Variants of a nanobody against a DUF4180 domain-containing protein

The target is a DUF4180 domain-containing protein from Bacteroidota.

Target sequence: MRIETHRIGQAKVAEIQAEGLVLTSVEDGLSLLGDLYYQGFDKIILHEENIAPEFFDLKTKLAGEVLQKFVQYRMPLAVVGDFSKYTSKSLRDFIYECNQGRQVNFVQELSSALKDL

Starting nanobody, numbered sequentially rather than by an antibody scheme: QVQLVETGGGLVQPGGSLRLSCTASGFTIIGYNMRWVRQAPGKGLEWLSGIIGPIGLTTYADSVKGRFTISRDNAKNTLYLQMNSLQPDDTAVYFCAAKPLLIVLSSGTVTGPDYWGQGTQVTVSS

Structure prediction before any mutation:
């Protein structure tokens, strides 16, 4: 796992880069949050390909538990990927509602994740 | 030499309480994501609770939320698990584990090995 640091104004943004899964459990998500929060990062970017598919199955509650802590610690999270492939109504509604705010966003391109801090 | 030593296990009646301790040597626990994990007879490892690095964020598995409390004493380099309302299905070997923080440097990302204790037996009599 490698972390690319993007500096936008005074904000520090961590982009997670890996060849495999880095978020497979609640503990994985909260460890990333805590480690990067401690080091003064203002936003975290994950790529969809690095997230276990269970995250995108809302019945597992993995997304809910992880994202609740990101909101609690005021750590914006962006997930970059292709979300048009998901057909579940509950997941599409969840993504739509998240994208109405700025705390959790699902975007197609890295540039979109970097422009709105 | 890095070491984690669990203590405080034993035999307890249903509804009882135990407090587990895990003392670290060779490293400081504040620099690690500390956790408790258990293994019941014939079963796999079950993550129970964690404290996330220096910020001290605590997390719990649903199976123990409200009954177990994780805490630490950084001056004593010791992790604790207070276990209340114990039931027979809480019978297991309880392990303390340490996962190093992910460190972001200008030269890249640094991590280290995970550490595990040898475990302490908790038995809840039916």
């Amino acid at each position: 796992m490698r972390i690319e640091t993007h500096r936008i104004g005074q904000a520090k943004v961590a982009e997670i880069q890996a060849e495999g899964l880095v978020l497979t459990s609640v503990e994985d998500g909260l460890s990333l949050l805590g480690d990067l929060y401690y080091q003064g990062f203002d936003k975290i970017i994950l790529h969809e390909e690095n997230i276990a598919p269970e995250f995108f199955d809302l019945k597992t509650k993995l997304a809910g538990e992880v994202l609740q802590k990101f909101v609690q610690y005021r750590m914006p999270l962006a997930v970059v990927g292709d979300f048009s492939k998901y057909t579940s109504k509950s997941l599409r509604d969840f993504i739509y509602e998240c994208n109405q705010g700025r705390q959790v966003n699902f975007v197609q391109e890295l540039s979109s994740a970097l422009k709105d801090l | 030499q890095v070491q984690l030593v669990e203590t405080g296990g034993g035999l307890v009646q249903p509804g009882g309480s135990l407090r587990l301790s895990c003392t670290a040597s060779g490293f400081t626990i504040i620099g690690y994501n500390m956790r408790w994990v258990r293994q019941a007879p014939g079963k796999g490892l079950e993550w129970l609770s964690g404290i996330i690095g220096p910020i001290g964020l605590t997390t719990y598995a649903d199976s123990v939320k409200g009954r177990f409390t994780i805490s630490r004493d950084n001056a004593k380099n010791t992790l604790y698990l207070q276990m209340n309302s114990l039931q027979p299905d809480d019978t297991a070997v309880y392990f303390c584990a340490a996962k190093p923080l992910l460190i972001v440097l200008s030269s890249g990302t640094v991590t280290g090995p995970d550490y595990w204790g040898q475990g302490t037996q908790v038995t809840v009599s039916s």

None of these binders has been made or assayed, and all structures and effects on binding are predictions.

The first design carries P54A in CDR2 and ranks worse than the starting nanobody, which remains the baseline, the best design so far. The binder's Pro54 rests against Tyr38 on a target helix, whereas the alanine variant cannot be placed reliably on the target. Proline may supply both a nonpolar surface for the aromatic ring and a restraint on the loop's shape.

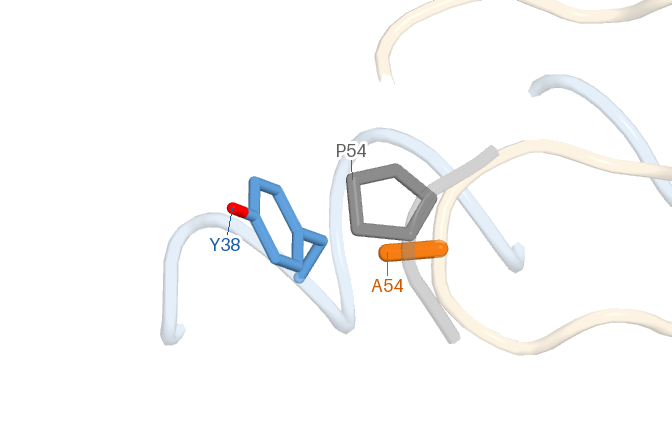
P54A beside target Tyr38, with the old side chain in gray, the new one in orange and the target in blue. These views use one predicted model apiece and draw its polar contacts as dashes; only those that persist from model to model count as bonds in the text.

With I55M, also in CDR2, predicted affinity is lower. The binder's Ile55 lies against target Gly34, Tyr37 and Tyr73, all helical residues. Methionine leaves the binding arrangement uncertain. A compact, branched side chain plausibly fills the space over the glycine better than a long, flexible one, and isoleucine stays.

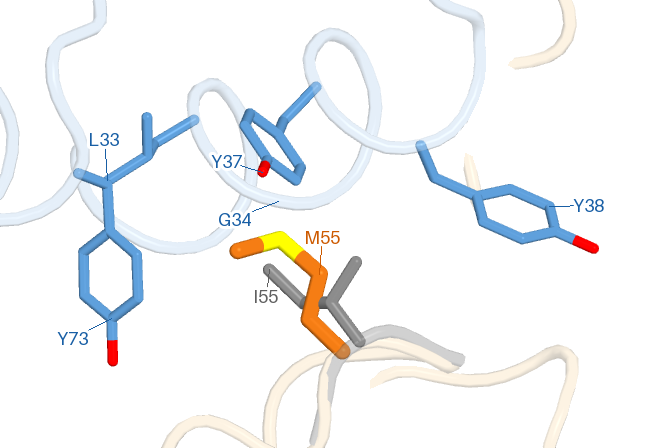
I55M among target Leu33, Gly34, Tyr37, Tyr38 and Tyr73.

The CDR3 substitution L101A scores about level with the baseline and is not kept. The binder's Leu101 sits against target Asp35, which alanine only grazes. Since most of the side chain can go at no evident cost, this leucine contact appears to contribute little.

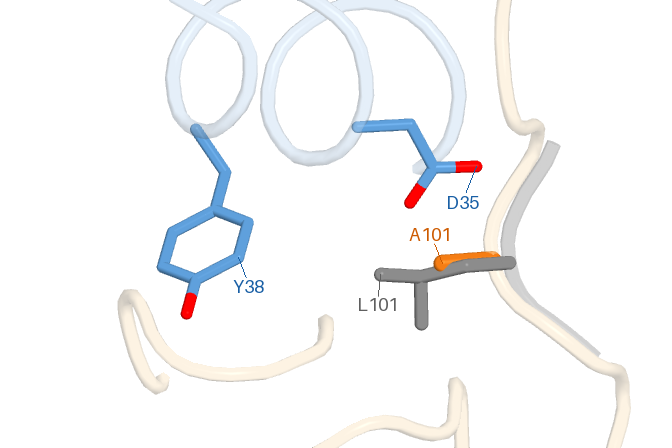
L101A next to target Asp35 and Tyr38.

The modelled interface deteriorates with L102F, one position further along CDR3. The binder's Leu102 contacts target Met1, Ile3 and Asp35, and makes backbone hydrogen bonds with Asp35 and Gln39. No dependable complex emerges with phenylalanine. Its rigid ring may be too bulky for a place where the main chain also has to approach closely, and leucine is retained.

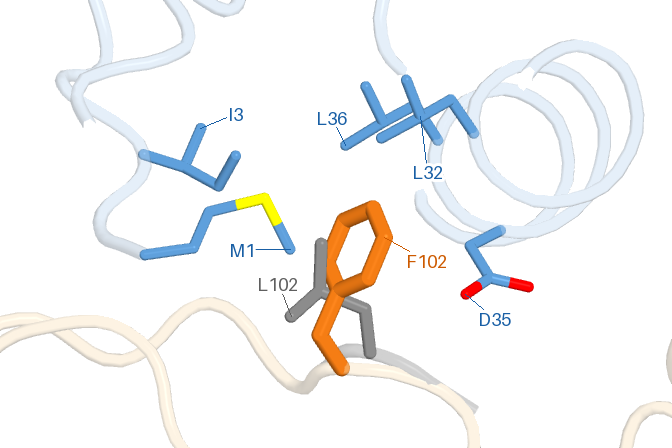
L102F with target Met1, Ile3, Leu32, Asp35 and Leu36.

G31L+L101I, pairing a CDR1 substitution with one in CDR3, scores above the baseline and replaces it. The binder's Gly31 has no persistent contact with the target, but Leu31 reaches target Tyr38. The new Ile101 keeps the contact with target Asp35 and also meets Tyr38. Covering more of this aromatic ring with aliphatic side chains is a likely source of the gain, although the credit cannot be divided between the substitutions.

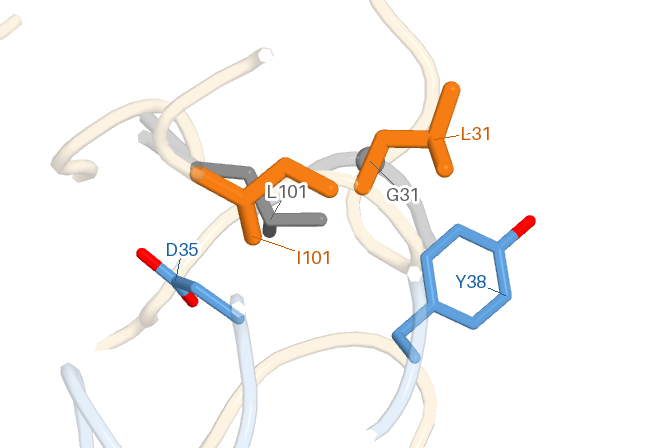
G31L+L101I near target Asp35 and Tyr38.

On this new baseline, T109I in CDR3 leaves predicted affinity essentially unchanged. The binder's Thr109 touches Ile3 in a target strand and hydrogen-bonds to its backbone. Isoleucine has no hydroxyl for that bond, but spreads across target Met1, Arg2 and Ile3. The broader contact may offset the lost polar interaction. Threonine stays.

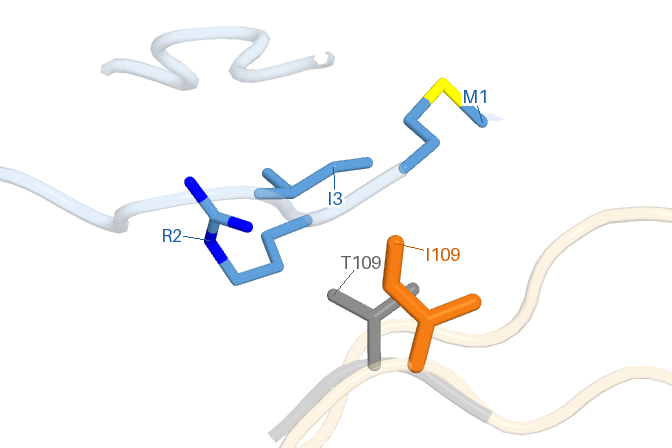
T109I alongside target Met1, Arg2 and Ile3.

A design with L57Y in CDR2 ranks worse and is set aside. In the baseline, the binder's Leu57 leans on target Lys69 and Tyr73. Tyrosine preserves these contacts, reaches target Leu30 and hydrogen-bonds to Lys69, so the contacts alone do not explain the result. One possibility is that fitting a larger ring and stripping water from its hydroxyl cost more than the new bond returns.

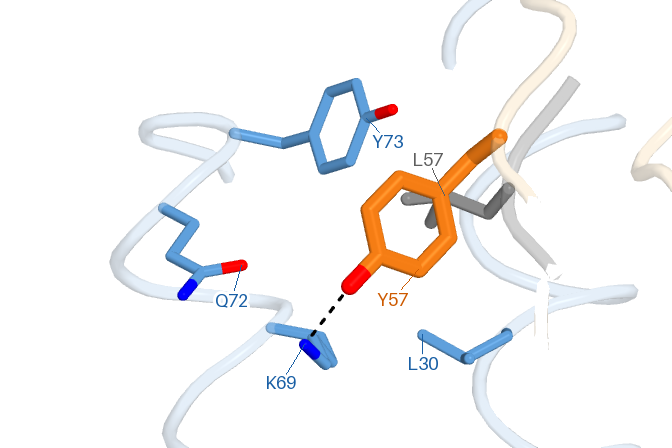
L57Y with target Leu30, Lys69, Gln72 and Tyr73.

I101K scores far below the baseline. The binder's Ile101 lies against target Asp35 and Tyr38, and with lysine in this CDR3 position the model finds no convincing way to seat the nanobody. A positive charge near an aspartate might seem attractive, but a charged group gives up water when it enters an interface, and that cost may go unrepaid here. Isoleucine is kept.

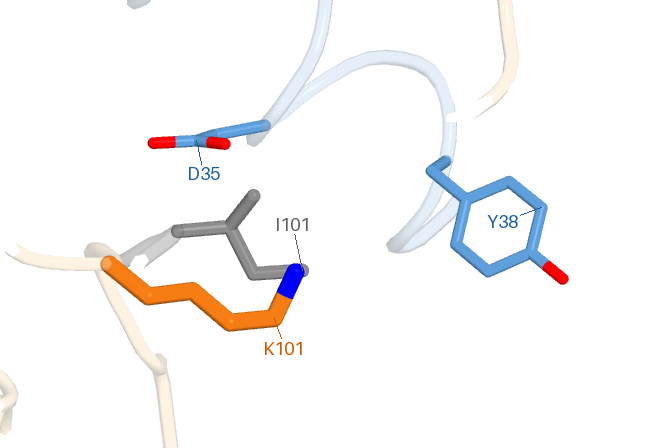
I101K beside target Asp35 and Tyr38.

Predicted affinity is higher with I52T in CDR2, which joins G31L+L101I in the baseline. The binder's Ile52 contacts Leu30 and Ser31 on the target helix, while the smaller threonine contacts only Leu30. Nearby, however, the binder's Leu57 gains contact with target Leu30, and its Thr59 with target Val26. Less bulk at position 52 seems to let the neighboring residues settle against the helix.

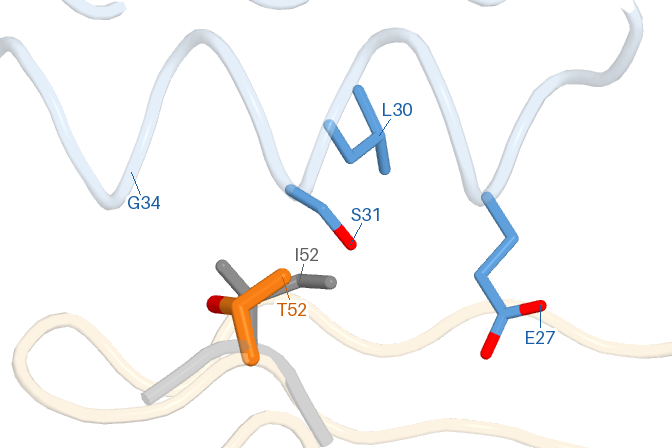
I52T with target Glu27, Leu30, Ser31 and Gly34.

I101R ranks worse than the updated baseline and is dropped. Like isoleucine, arginine lies against target Asp35 and Tyr38, but no salt bridge to the aspartate appears. Elsewhere, the binder's Leu31 loses target Tyr38 and its Asp62 comes near the like-charged target Glu65, although its Leu102 gains target Ile3. The long, charged side chain may disturb the fit around Tyr38 without earning an electrostatic return.

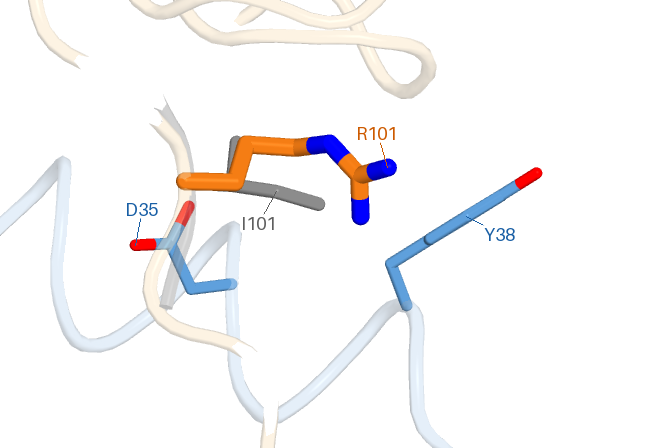
I101R next to target Asp35 and Tyr38.

With V104M in CDR3, the modelled interface deteriorates sharply. The binder's Val104 nestles against target Ile3 and Phe41 and makes a backbone hydrogen bond with Gln39. The methionine design yields no trustworthy bound structure. Both residues are nonpolar, so shape is the likelier problem, with the site having too little room for a longer chain. Valine remains.

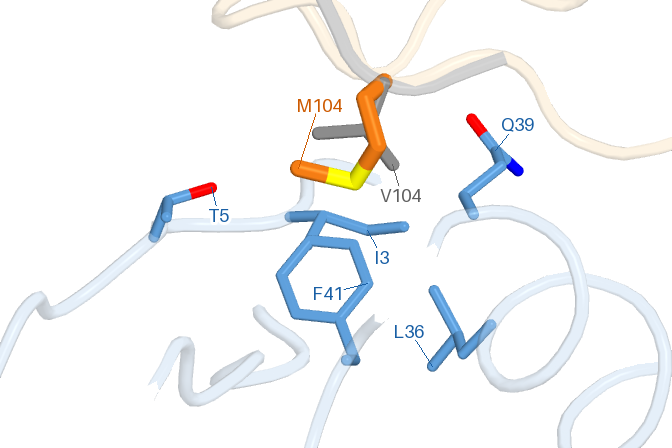
V104M among target Ile3, Thr5, Leu36, Gln39 and Phe41.

For L57V+I101R, predicted affinity is much lower, and neither substitution is kept. In the baseline, the binder's Leu57 spans target Leu30, Leu33 and Tyr73, while its Ile101 covers target Asp35 and Tyr38. The variant's position on the target is unresolved. Arginine alone is less damaging on the same baseline, which suggests that valine adds to the loss, perhaps because it is too short to span this nonpolar patch.

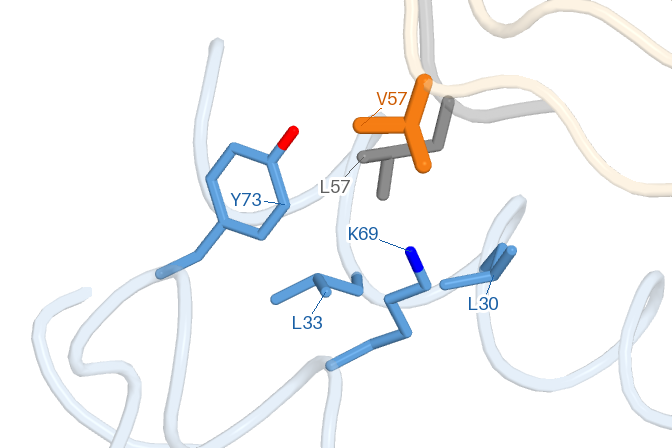
L57V with target Leu30, Leu33, Lys69 and Tyr73.

L31Y+T109Q ranks about the same as the baseline, which stands. In CDR1, tyrosine takes over leucine's contact with target Tyr38. In CDR3, glutamine rests on target Arg2, giving up threonine's contact and hydrogen bond with target Ile3. Both positions may be tolerant, though a gain at one could be hiding a loss at the other.

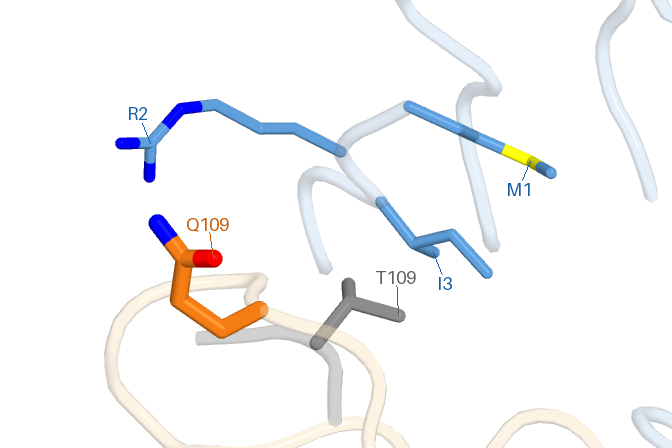
T109Q alongside target Met1, Arg2 and Ile3.

The V104G design scores below the baseline and is not carried forward. Glycine preserves the backbone hydrogen bond with target Gln39 but loses valine's contacts with target Ile3 and Phe41. The binder's Leu102 picks up contact with that isoleucine, apparently without making up the difference. Together with the methionine result, this suggests a small hydrophobic recess that is best filled by a side chain of matching size.

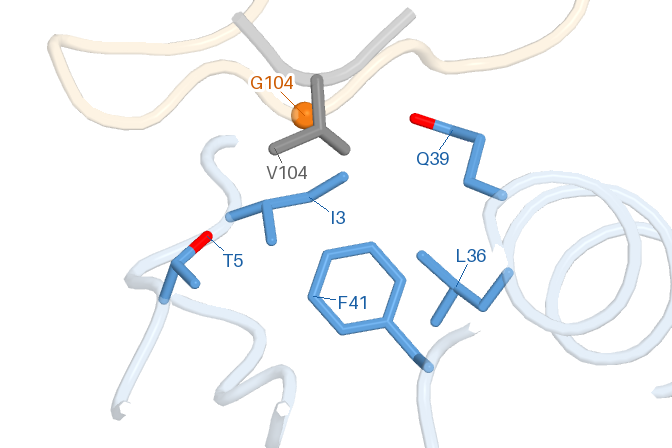
V104G among target Ile3, Thr5, Leu36, Gln39 and Phe41.

D114W, near the end of CDR3, ranks far better and becomes the baseline. The binder's Asp114 has no lasting contact with the target, and tryptophan only brushes target Glu27, too little to explain so large a change. Removing a negative charge near an acidic target residue could help, or tryptophan could steady CDR3 in its bound shape, but both ideas are conjecture.

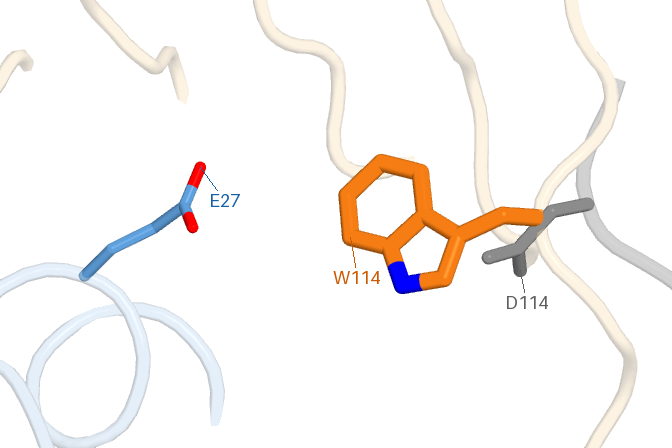
D114W near target Glu27.

R35N+P54Y, in CDR1 and CDR2, scores far below that baseline. The binder's Arg35 forms a salt bridge with target Glu27, which the shorter, neutral asparagine scarcely reaches. Tyrosine at position 54 still meets target Tyr38, as proline does. Elsewhere, the binder's Leu31 loses target Tyr38, its Trp47 loses a hydrogen bond to target Glu27, its Ile55 loses target Tyr73, and its Asp62 approaches the negative target Glu65. The broken salt bridge and crowding by the new ring may both contribute, but their effects cannot be separated.

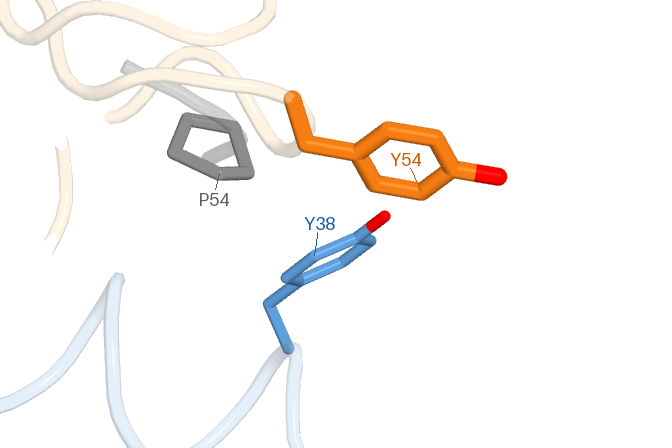
P54Y beside target Tyr38.

The best design overall carries G31L+I52T+L101I+D114W. Its predicted affinity is far higher than that of the starting nanobody, and its interface is modelled with confidence.

Final sequence: QVQLVETGGGLVQPGGSLRLSCTASGFTIILYNMRWVRQAPGKGLEWLSGITGPIGLTTYADSVKGRFTISRDNAKNTLYLQMNSLQPDDTAVYFCAAKPILIVLSSGTVTGPWYWGQGTQVTVSS

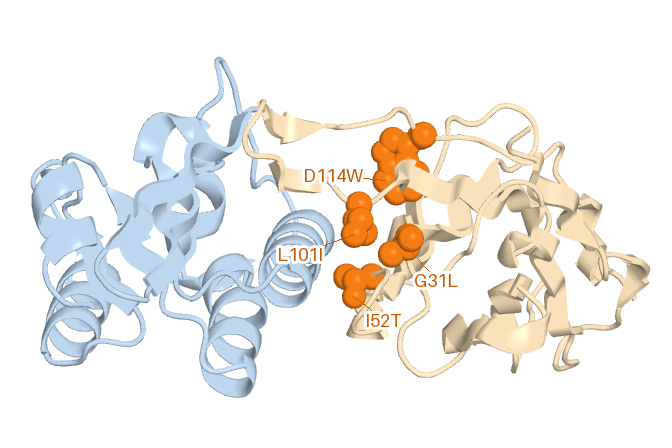
The whole final complex, with the target in pale blue, the binder in pale orange and the side chains that differ from the start as orange spheres.

Against this target, the predictions favor closely fitted, mostly nonpolar side chains along the helical surface. The binder's Leu31, Pro54 and Ile101 gather around target Tyr38, its Ile55 covers target Gly34, Tyr37 and Tyr73, and its Leu57 spans target Leu30, Lys69 and Tyr73. Threonine is preferred to the bulkier isoleucine at binder position 52, beside target Leu30. In CDR3, Leu102 and Val104 combine aliphatic side chains with backbone hydrogen bonds to target Gln39, and valine appears well sized for target Ile3 and Phe41.

The favored design also gives the target's acidic residues polar partners: binder Arg35 and Trp47 for Glu27, binder Asn33 for Asp35, and binder Lys65 for Glu65, though none of these is varied alone. Tryptophan is strongly preferred to aspartate at binder position 114 despite little direct contact, while position 109 seems permissive. In the binder, the predictions argue against positive charge at 101, aromatic rings at 57 or 102, methionine at 55 or 104, and trimming Pro54 to alanine or Val104 to glycine.